The starting design is a nanobody modelled against the arginine ADP-ribosyltransferase (NAD(P)(+)-dependent) of Acanthomorphata. It lies along a helical stretch of the target and reaches into the neighbouring loops.

Target sequence: TTGLMTTDSQTNMELLHLHFIKTLTTSLPLDMATESIDDMYDGCRSNTASVIDLYGVFEWHFNRNFSFAWAFAERNAKKPAHKNLKDDHATVLYLYTKVKHIREEFNKAVKTGKHKYSTDAFKFHYFYFYLTDAIQVLHHTQTRCKTTYHRTWKKFKQNIVNTNMRFGAFTWTTSNKSSAGFNGNVSCFEIYTCLSADITYYSSINQRGQVLIPTYEVFKVTDVLTNDPWCSVVYKLQSTKVPRRYLNCKATEKIHKRCF

Starting nanobody: QVQLVESGGRLVQTGGSLRLSCAASGDTFIIKIAGWFRQAPGKEREFVAAIHLDYGLTYYADSVAGRFTISRDNAKNTVALQMNSLKPEDTAIYYCAAYRRGSKNFEMNYWGQGTQVTVSS

The structures and binding outcomes described here all come from computer prediction, and none has been measured. Residues are numbered sequentially along each chain, without an antibody numbering scheme.

The binder's CDR1, CDR3 and framework aromatics cover the target's helical surface from Asp53 to Phe62, with a salt bridge from binder Lys32 to target Asp53. CDR2 runs beside the target's Lys254 to Arg258 loop, joined to it by backbone hydrogen bonds. Each step is compared with the parent sequence, the best design so far.

What happens when the binder's Asn105, in CDR3, changes to Gly?

Prediction: The modelled interaction gets weaker. Asn105 only grazes target Trp60, while the glycine backbone hydrogen-bonds to target Glu74. However, binder Lys104 loses its salt bridge to Glu74, and binder Tyr59 leaves target Ile255. Glycine may loosen the loop.

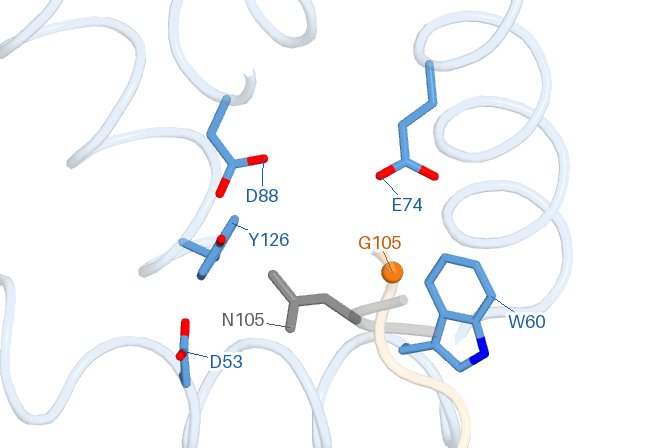
Asn105 to Gly near target Trp60 and Glu74, with the old side chain gray, the new one orange and target residues blue. The close-ups each come from a single predicted structure, whose polar contacts are dashed; the discussion ignores those that don't recur across predictions.

How does the binder respond to Tyr55 to Phe, which removes a hydroxyl from CDR2?

Prediction: The effect is negative. The ring keeps its contact with target Ser50 and adds Val51, but the pose shifts and binder Thr58 loses its hydrogen bonds to target His256. A greasy contact probably cannot repay the lost backbone pairing.

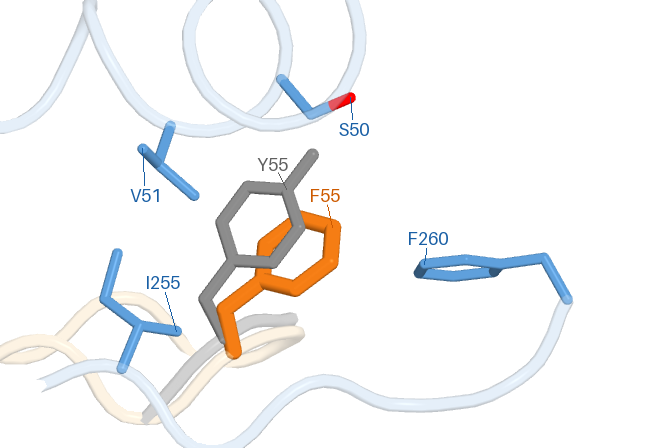
Tyr55 to Phe beside target Ser50 and Val51, with the old binder laid onto the new pose.

What does Ile33 to Trp do in the binder's CDR1?

Prediction: The effect is strongly negative. Ile33 rests against target Asp53 and Leu54, and with tryptophan the binder cannot be placed reliably. There are no new contacts to interpret, but the large ring is plausibly too bulky here.

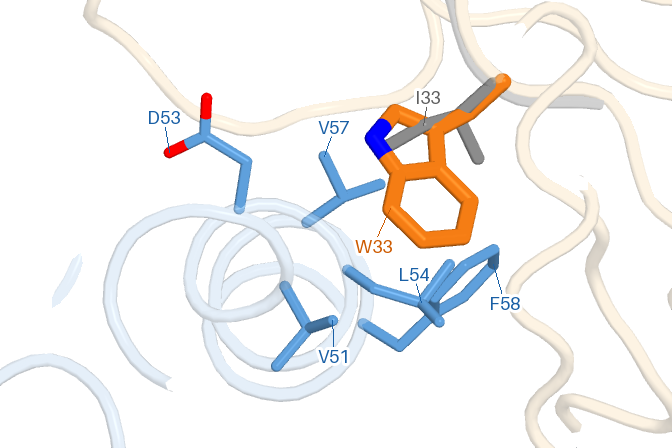
Ile33 to Trp near target Asp53, Leu54 and Val57, with the variant laid onto the earlier design's pose.

Back in CDR3, what follows from binder Asn105 to Thr?

Prediction: The modelled interaction is essentially unchanged, so the parent sequence stays. Threonine brushes target Trp60, as asparagine does, and also Ser67. The salt bridge from binder Lys104 to target Glu74 disappears again, so its loss alone is unlikely to explain the glycine result.

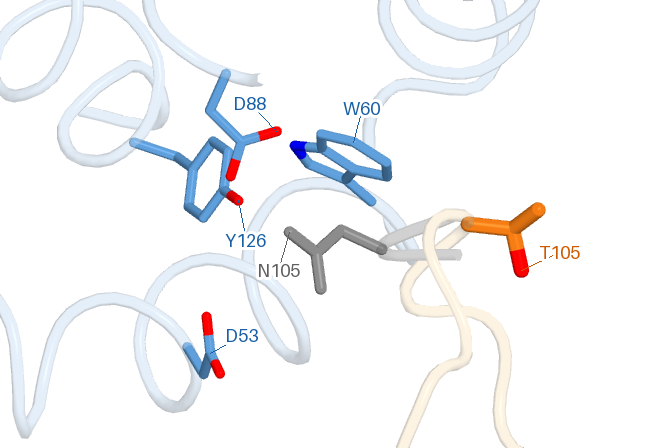
Asn105 to Thr near target Trp60 and Tyr126.

What if the binder takes Tyr55 to Leu in CDR2 together with Phe106 to Tyr in CDR3?

Prediction: The modelled interaction weakens. Leu55 still meets target Ser50, but the ring at 106 trades target Trp60 for Trp70. Binder Lys104 parts from target Glu74, and binder Met108 from target Val57. CDR3 seems less well seated, though neither substitution can be blamed individually.

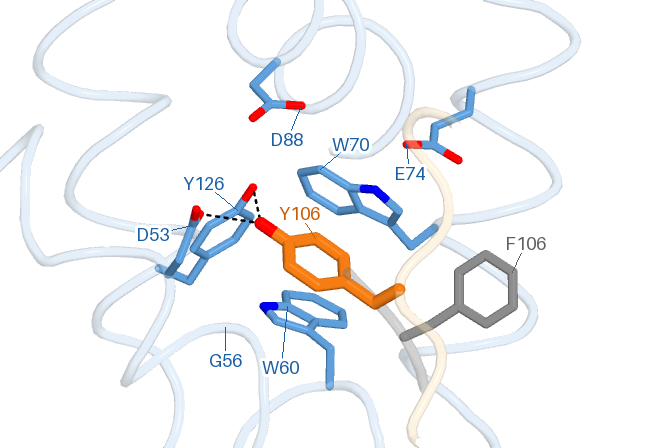
Phe106 to Tyr among target Trp60, Trp70 and Glu74.

How does Ala50 to Trp, at the base of the binder's CDR2, fare?

Prediction: The modelled interaction becomes much weaker. Alanine lightly touches target Leu54, whereas tryptophan presses against Val57, and the bridge from binder Lys104 to target Glu74 is lost. These contacts hardly explain so large a drop, but crowding against the helix is a possibility.

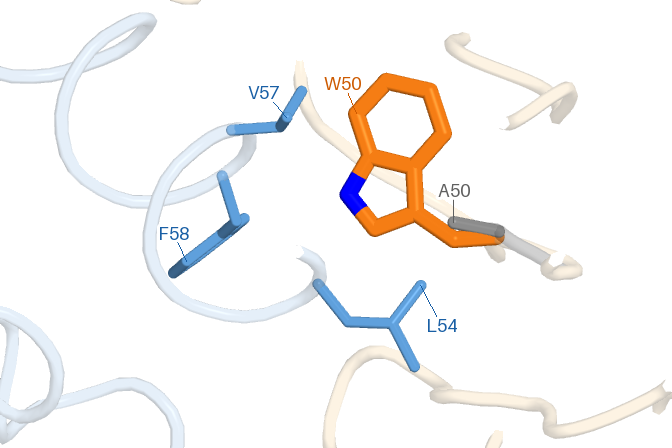
Ala50 to Trp facing target Leu54, Val57 and Phe58.

What comes of Lys32 to Leu in the binder's CDR1?

Prediction: There is a large negative effect. Lysine pairs its positive charge with target Asp53, while neutral leucine finds no lasting partner. The pose shifts, and binder Thr58 loses its backbone pairing with target His256. The salt bridge appears to help position the whole binder.

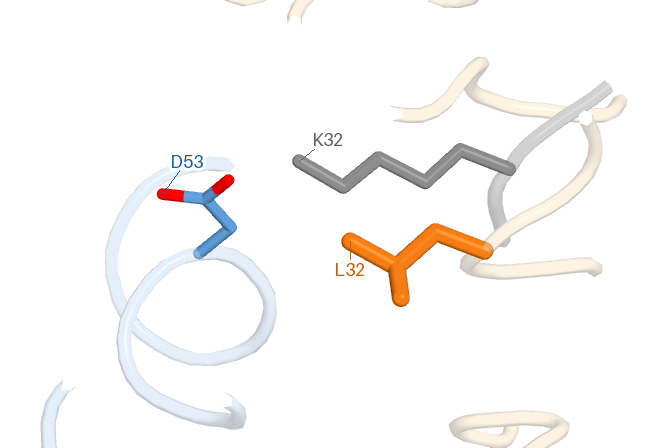
Lys32 to Leu next to target Asp53.

What is the effect of Thr58 to Met in the binder's CDR2?

Prediction: The modelled interaction gets stronger, and this variant becomes the parent sequence. Methionine gives up threonine's additional hydrogen bond to target His256 but keeps the backbone pairing, and it lies along His256, Lys257 and Arg258. Its long, flexible side chain likely suits the nonpolar parts of those residues. Binder Phe47 also gains contact with target Val57, while Lys104 loses its salt bridge.

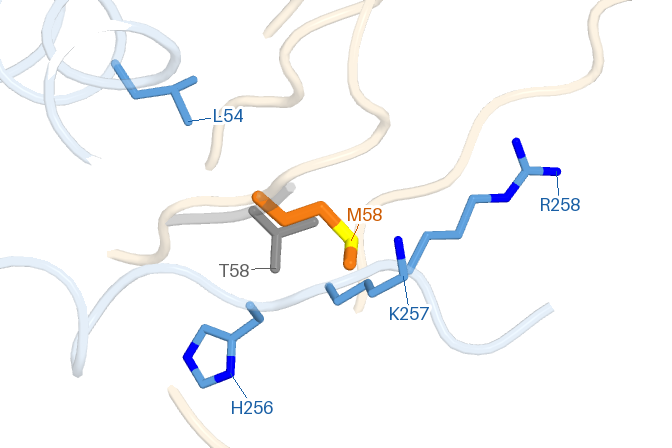
Thr58 to Met alongside target His256, Lys257 and Arg258.

What about His52 to Tyr combined with Met58 to Ile, both in the binder's CDR2?

Prediction: The effect is sharply negative. Tyr52 contacts target Leu54 just as histidine does. Ile58 keeps the backbone bond to target His256, but its side chain meets only Arg258. Binder Phe47 and Tyr55 also lose helix contacts. Shorter reach at 58 or extra bulk at 52 could be responsible.

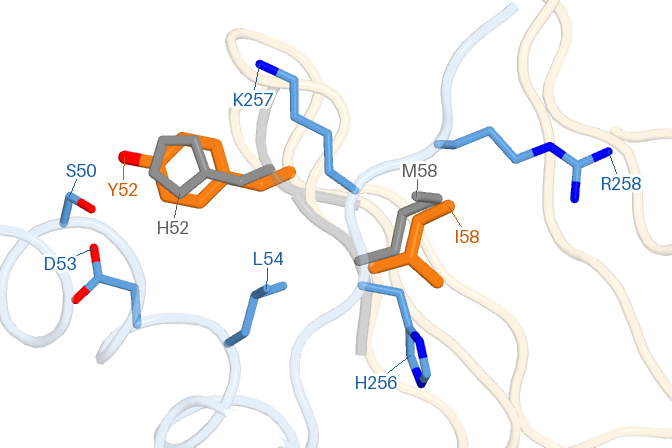
Met58 to Ile and His52 to Tyr, with target Leu54, His256, Lys257 and Arg258.

With Met58 in place, how does binder Asn105 to Gly turn out?

Prediction: The effect is about neutral, and Asn105 stays. Asparagine skims target Trp60 and Ser67, and glycine skims Trp60 and Glu74. No other contacts change this time, which suggests that the earlier penalty depends on the surrounding design.

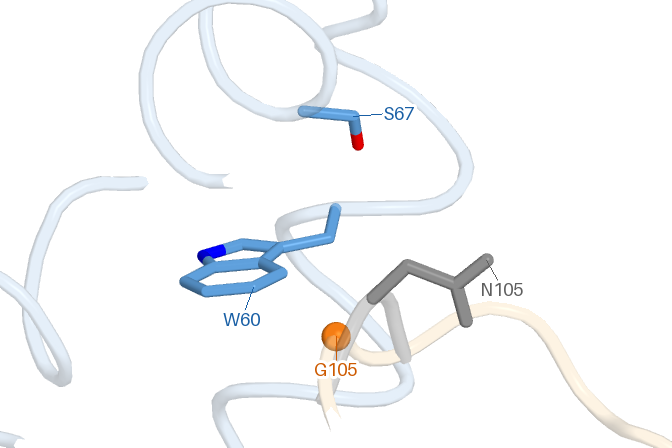
Asn105 to Gly near target Trp60 and Ser67.

What does Tyr59 to Phe do in the binder's CDR2?

Prediction: The modelled interaction holds about level, and the substitution is not kept. Both rings nestle among target Leu54, Tyr55, Phe58, Lys254 and Ile255. Phenylalanine cannot make tyrosine's hydrogen bond to target Asp120, so that bond seems dispensable.

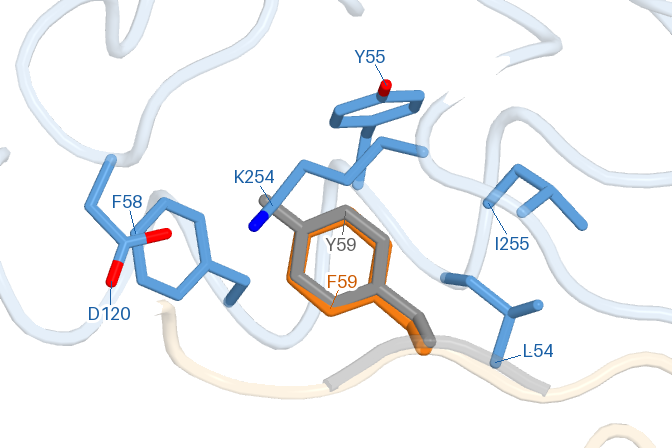
Tyr59 to Phe among target Leu54, Tyr55, Phe58, Asp120 and Ile255.

How is the binder affected by Phe106 to Asp in CDR3?

Prediction: The effect is negative. In this parent sequence, phenylalanine covers target Asp53, Gly56, Val57, Trp60 and Tyr126, whereas aspartate makes no persistent contact. A short, negatively charged side chain is probably a poor match for a largely nonpolar patch bordered by an acid.

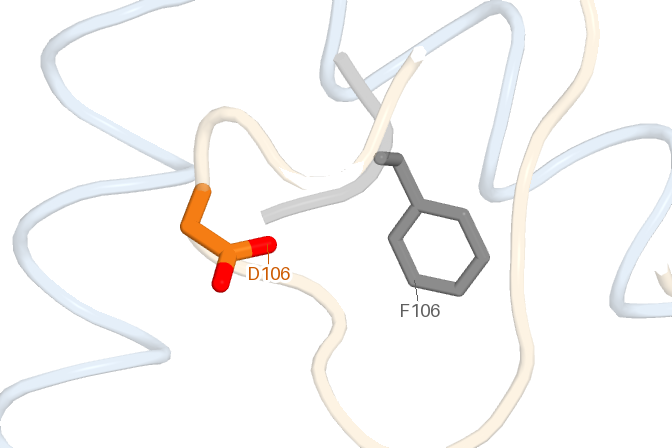
Phe106 to Asp, with the old binder laid onto the new pose and no target residue close enough to draw.

What happens with binder Tyr59 to Ile in CDR2?

Prediction: The effect is positive, and Ile59 joins Met58 in the parent sequence. Isoleucine touches the same target residues as tyrosine, apart from losing the hydrogen bond to Asp120. The contacts alone do not explain the gain. Since phenylalanine is neutral here, a compact, branched shape may matter more than removing the hydroxyl.

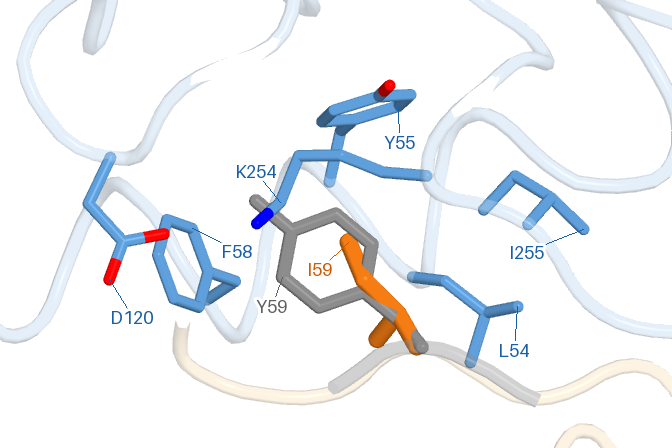
Tyr59 to Ile among target Leu54, Tyr55, Phe58, Lys254 and Ile255.

What follows from Ser103 to Ala in the binder's CDR3?

Prediction: The modelled interaction stays about the same, and Ser103 remains. Neither side chain stays in touch with the target, so the hydroxyl presumably has little to offer the interface.

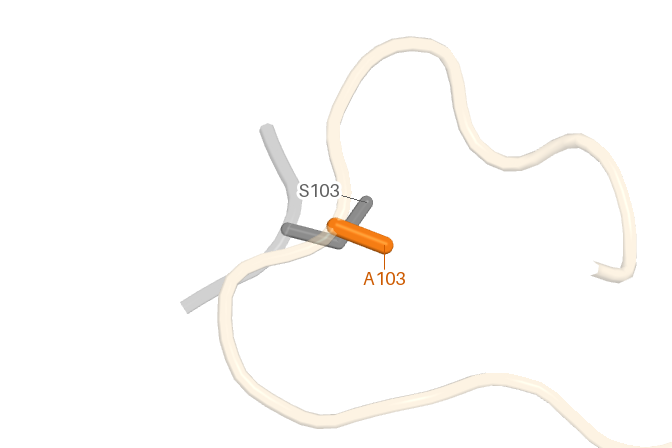
Ser103 to Ala, with no target residue close enough to draw.

How do binder Tyr55 to Leu and Phe106 to Tyr perform alongside Met58 and Ile59?

Prediction: The modelled interaction strengthens, and both substitutions enter the parent sequence. Leu55 only grazes target Ser50, which tyrosine contacts more fully. Tyr106 keeps phenylalanine's contacts with target Gly56, Trp60 and Tyr126, adds Val57 and hydrogen-bonds to Asp53. Binder Asn105 settles against target Trp60 and Trp70, although Lys104 gives up some contacts.

The new hydrogen bond is an appealing explanation, but neither substitution is tested alone. The same pair has a negative predicted effect in the starting design, so its value evidently depends on the changes at 58 and 59.

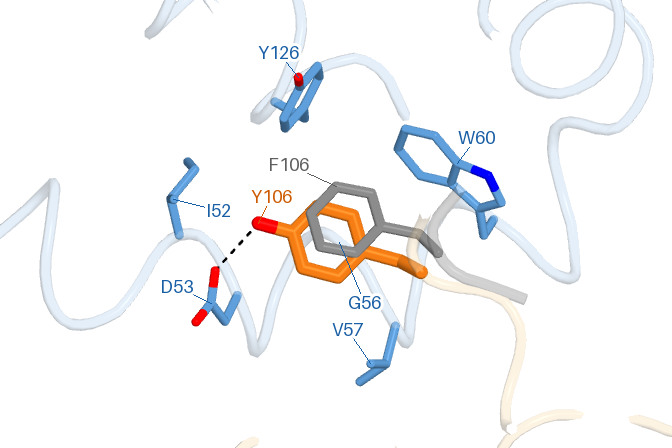
Phe106 to Tyr beside target Asp53, Gly56, Val57, Trp60 and Tyr126.

What if the binder's Ile59 now returns to Tyr?

Prediction: The modelled interaction gets far weaker. Tyrosine meets the same target residues as isoleucine, but binder Tyr60 next door loses its backbone hydrogen bond to target Lys254. Binder Glu46 and Asn105 also lose contacts. The larger ring may push its neighbours out of place, which fits the earlier preference for isoleucine.

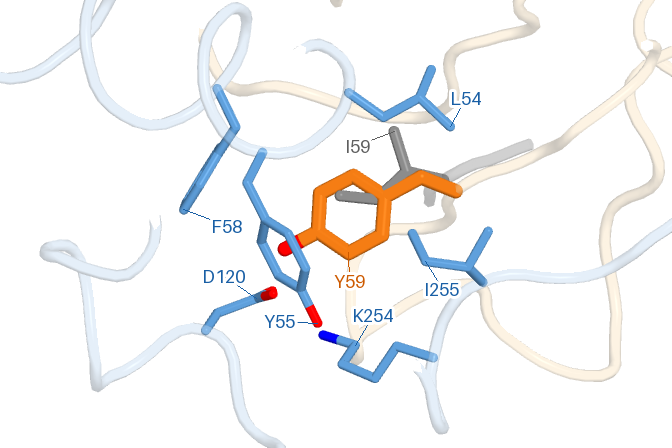
Ile59 to Tyr among target Leu54, Tyr55, Phe58, Lys254 and Ile255.

What does Glu107 to Gly do in the binder's CDR3?

Prediction: The effect is negative, so Glu107 stays. Either residue only brushes target Trp60, yet with glycine the adjacent binder Tyr106 loses target Asp53, hydrogen bond included, and Gly56. Added backbone flexibility may let the tyrosine drift.

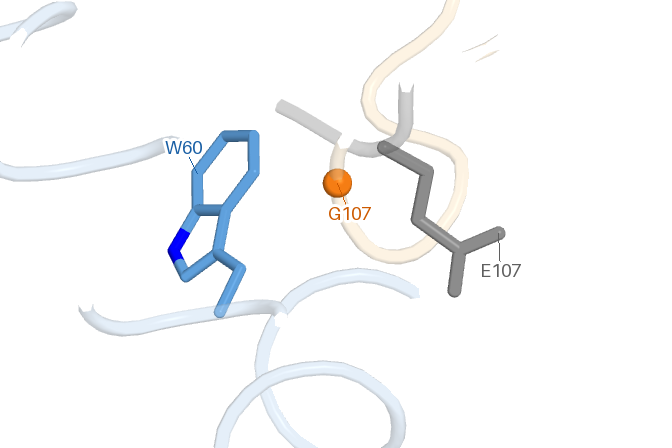
Glu107 to Gly near target Trp60.

The best design overall carries Tyr55 to Leu, Thr58 to Met, Tyr59 to Ile and Phe106 to Tyr. Its modelled interaction is much stronger than that of the starting design, and its interface is predicted with confidence.

Final nanobody: QVQLVESGGRLVQTGGSLRLSCAASGDTFIIKIAGWFRQAPGKEREFVAAIHLDLGLMIYADSVAGRFTISRDNAKNTVALQMNSLKPEDTAIYYCAAYRRGSKNYEMNYWGQGTQVTVSS

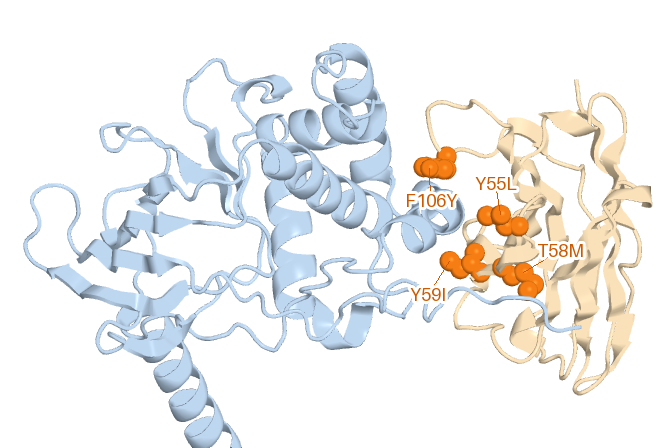
The final complex, with the target pale blue, the binder pale orange and the side chains that differ from the start as orange spheres.

Against this target, the predictions favor a binder that holds both the helical surface and the Lys254 to Arg258 loop. On the helix, they favor a positive charge at binder position 32 for target Asp53, and an aromatic ring at 106 against target Trp60. Tyrosine there, paired with Leu55, is preferred once Met58 and Ile59 are present. Binder Ile33 and the framework's Phe37 and Phe47 cover more of this surface. At the loop, the predictions favor intact backbone bonds to target His256 and Lys254, a long, flexible side chain at binder position 58, and a compact hydrophobic one at 59.

Binder position 103 tolerates alanine, and 105 tolerates threonine. The predictions argue against tryptophan at 33 or 50, leucine at 32, phenylalanine at 55, Tyr52 together with Ile58, aspartate at 106 and glycine at 107.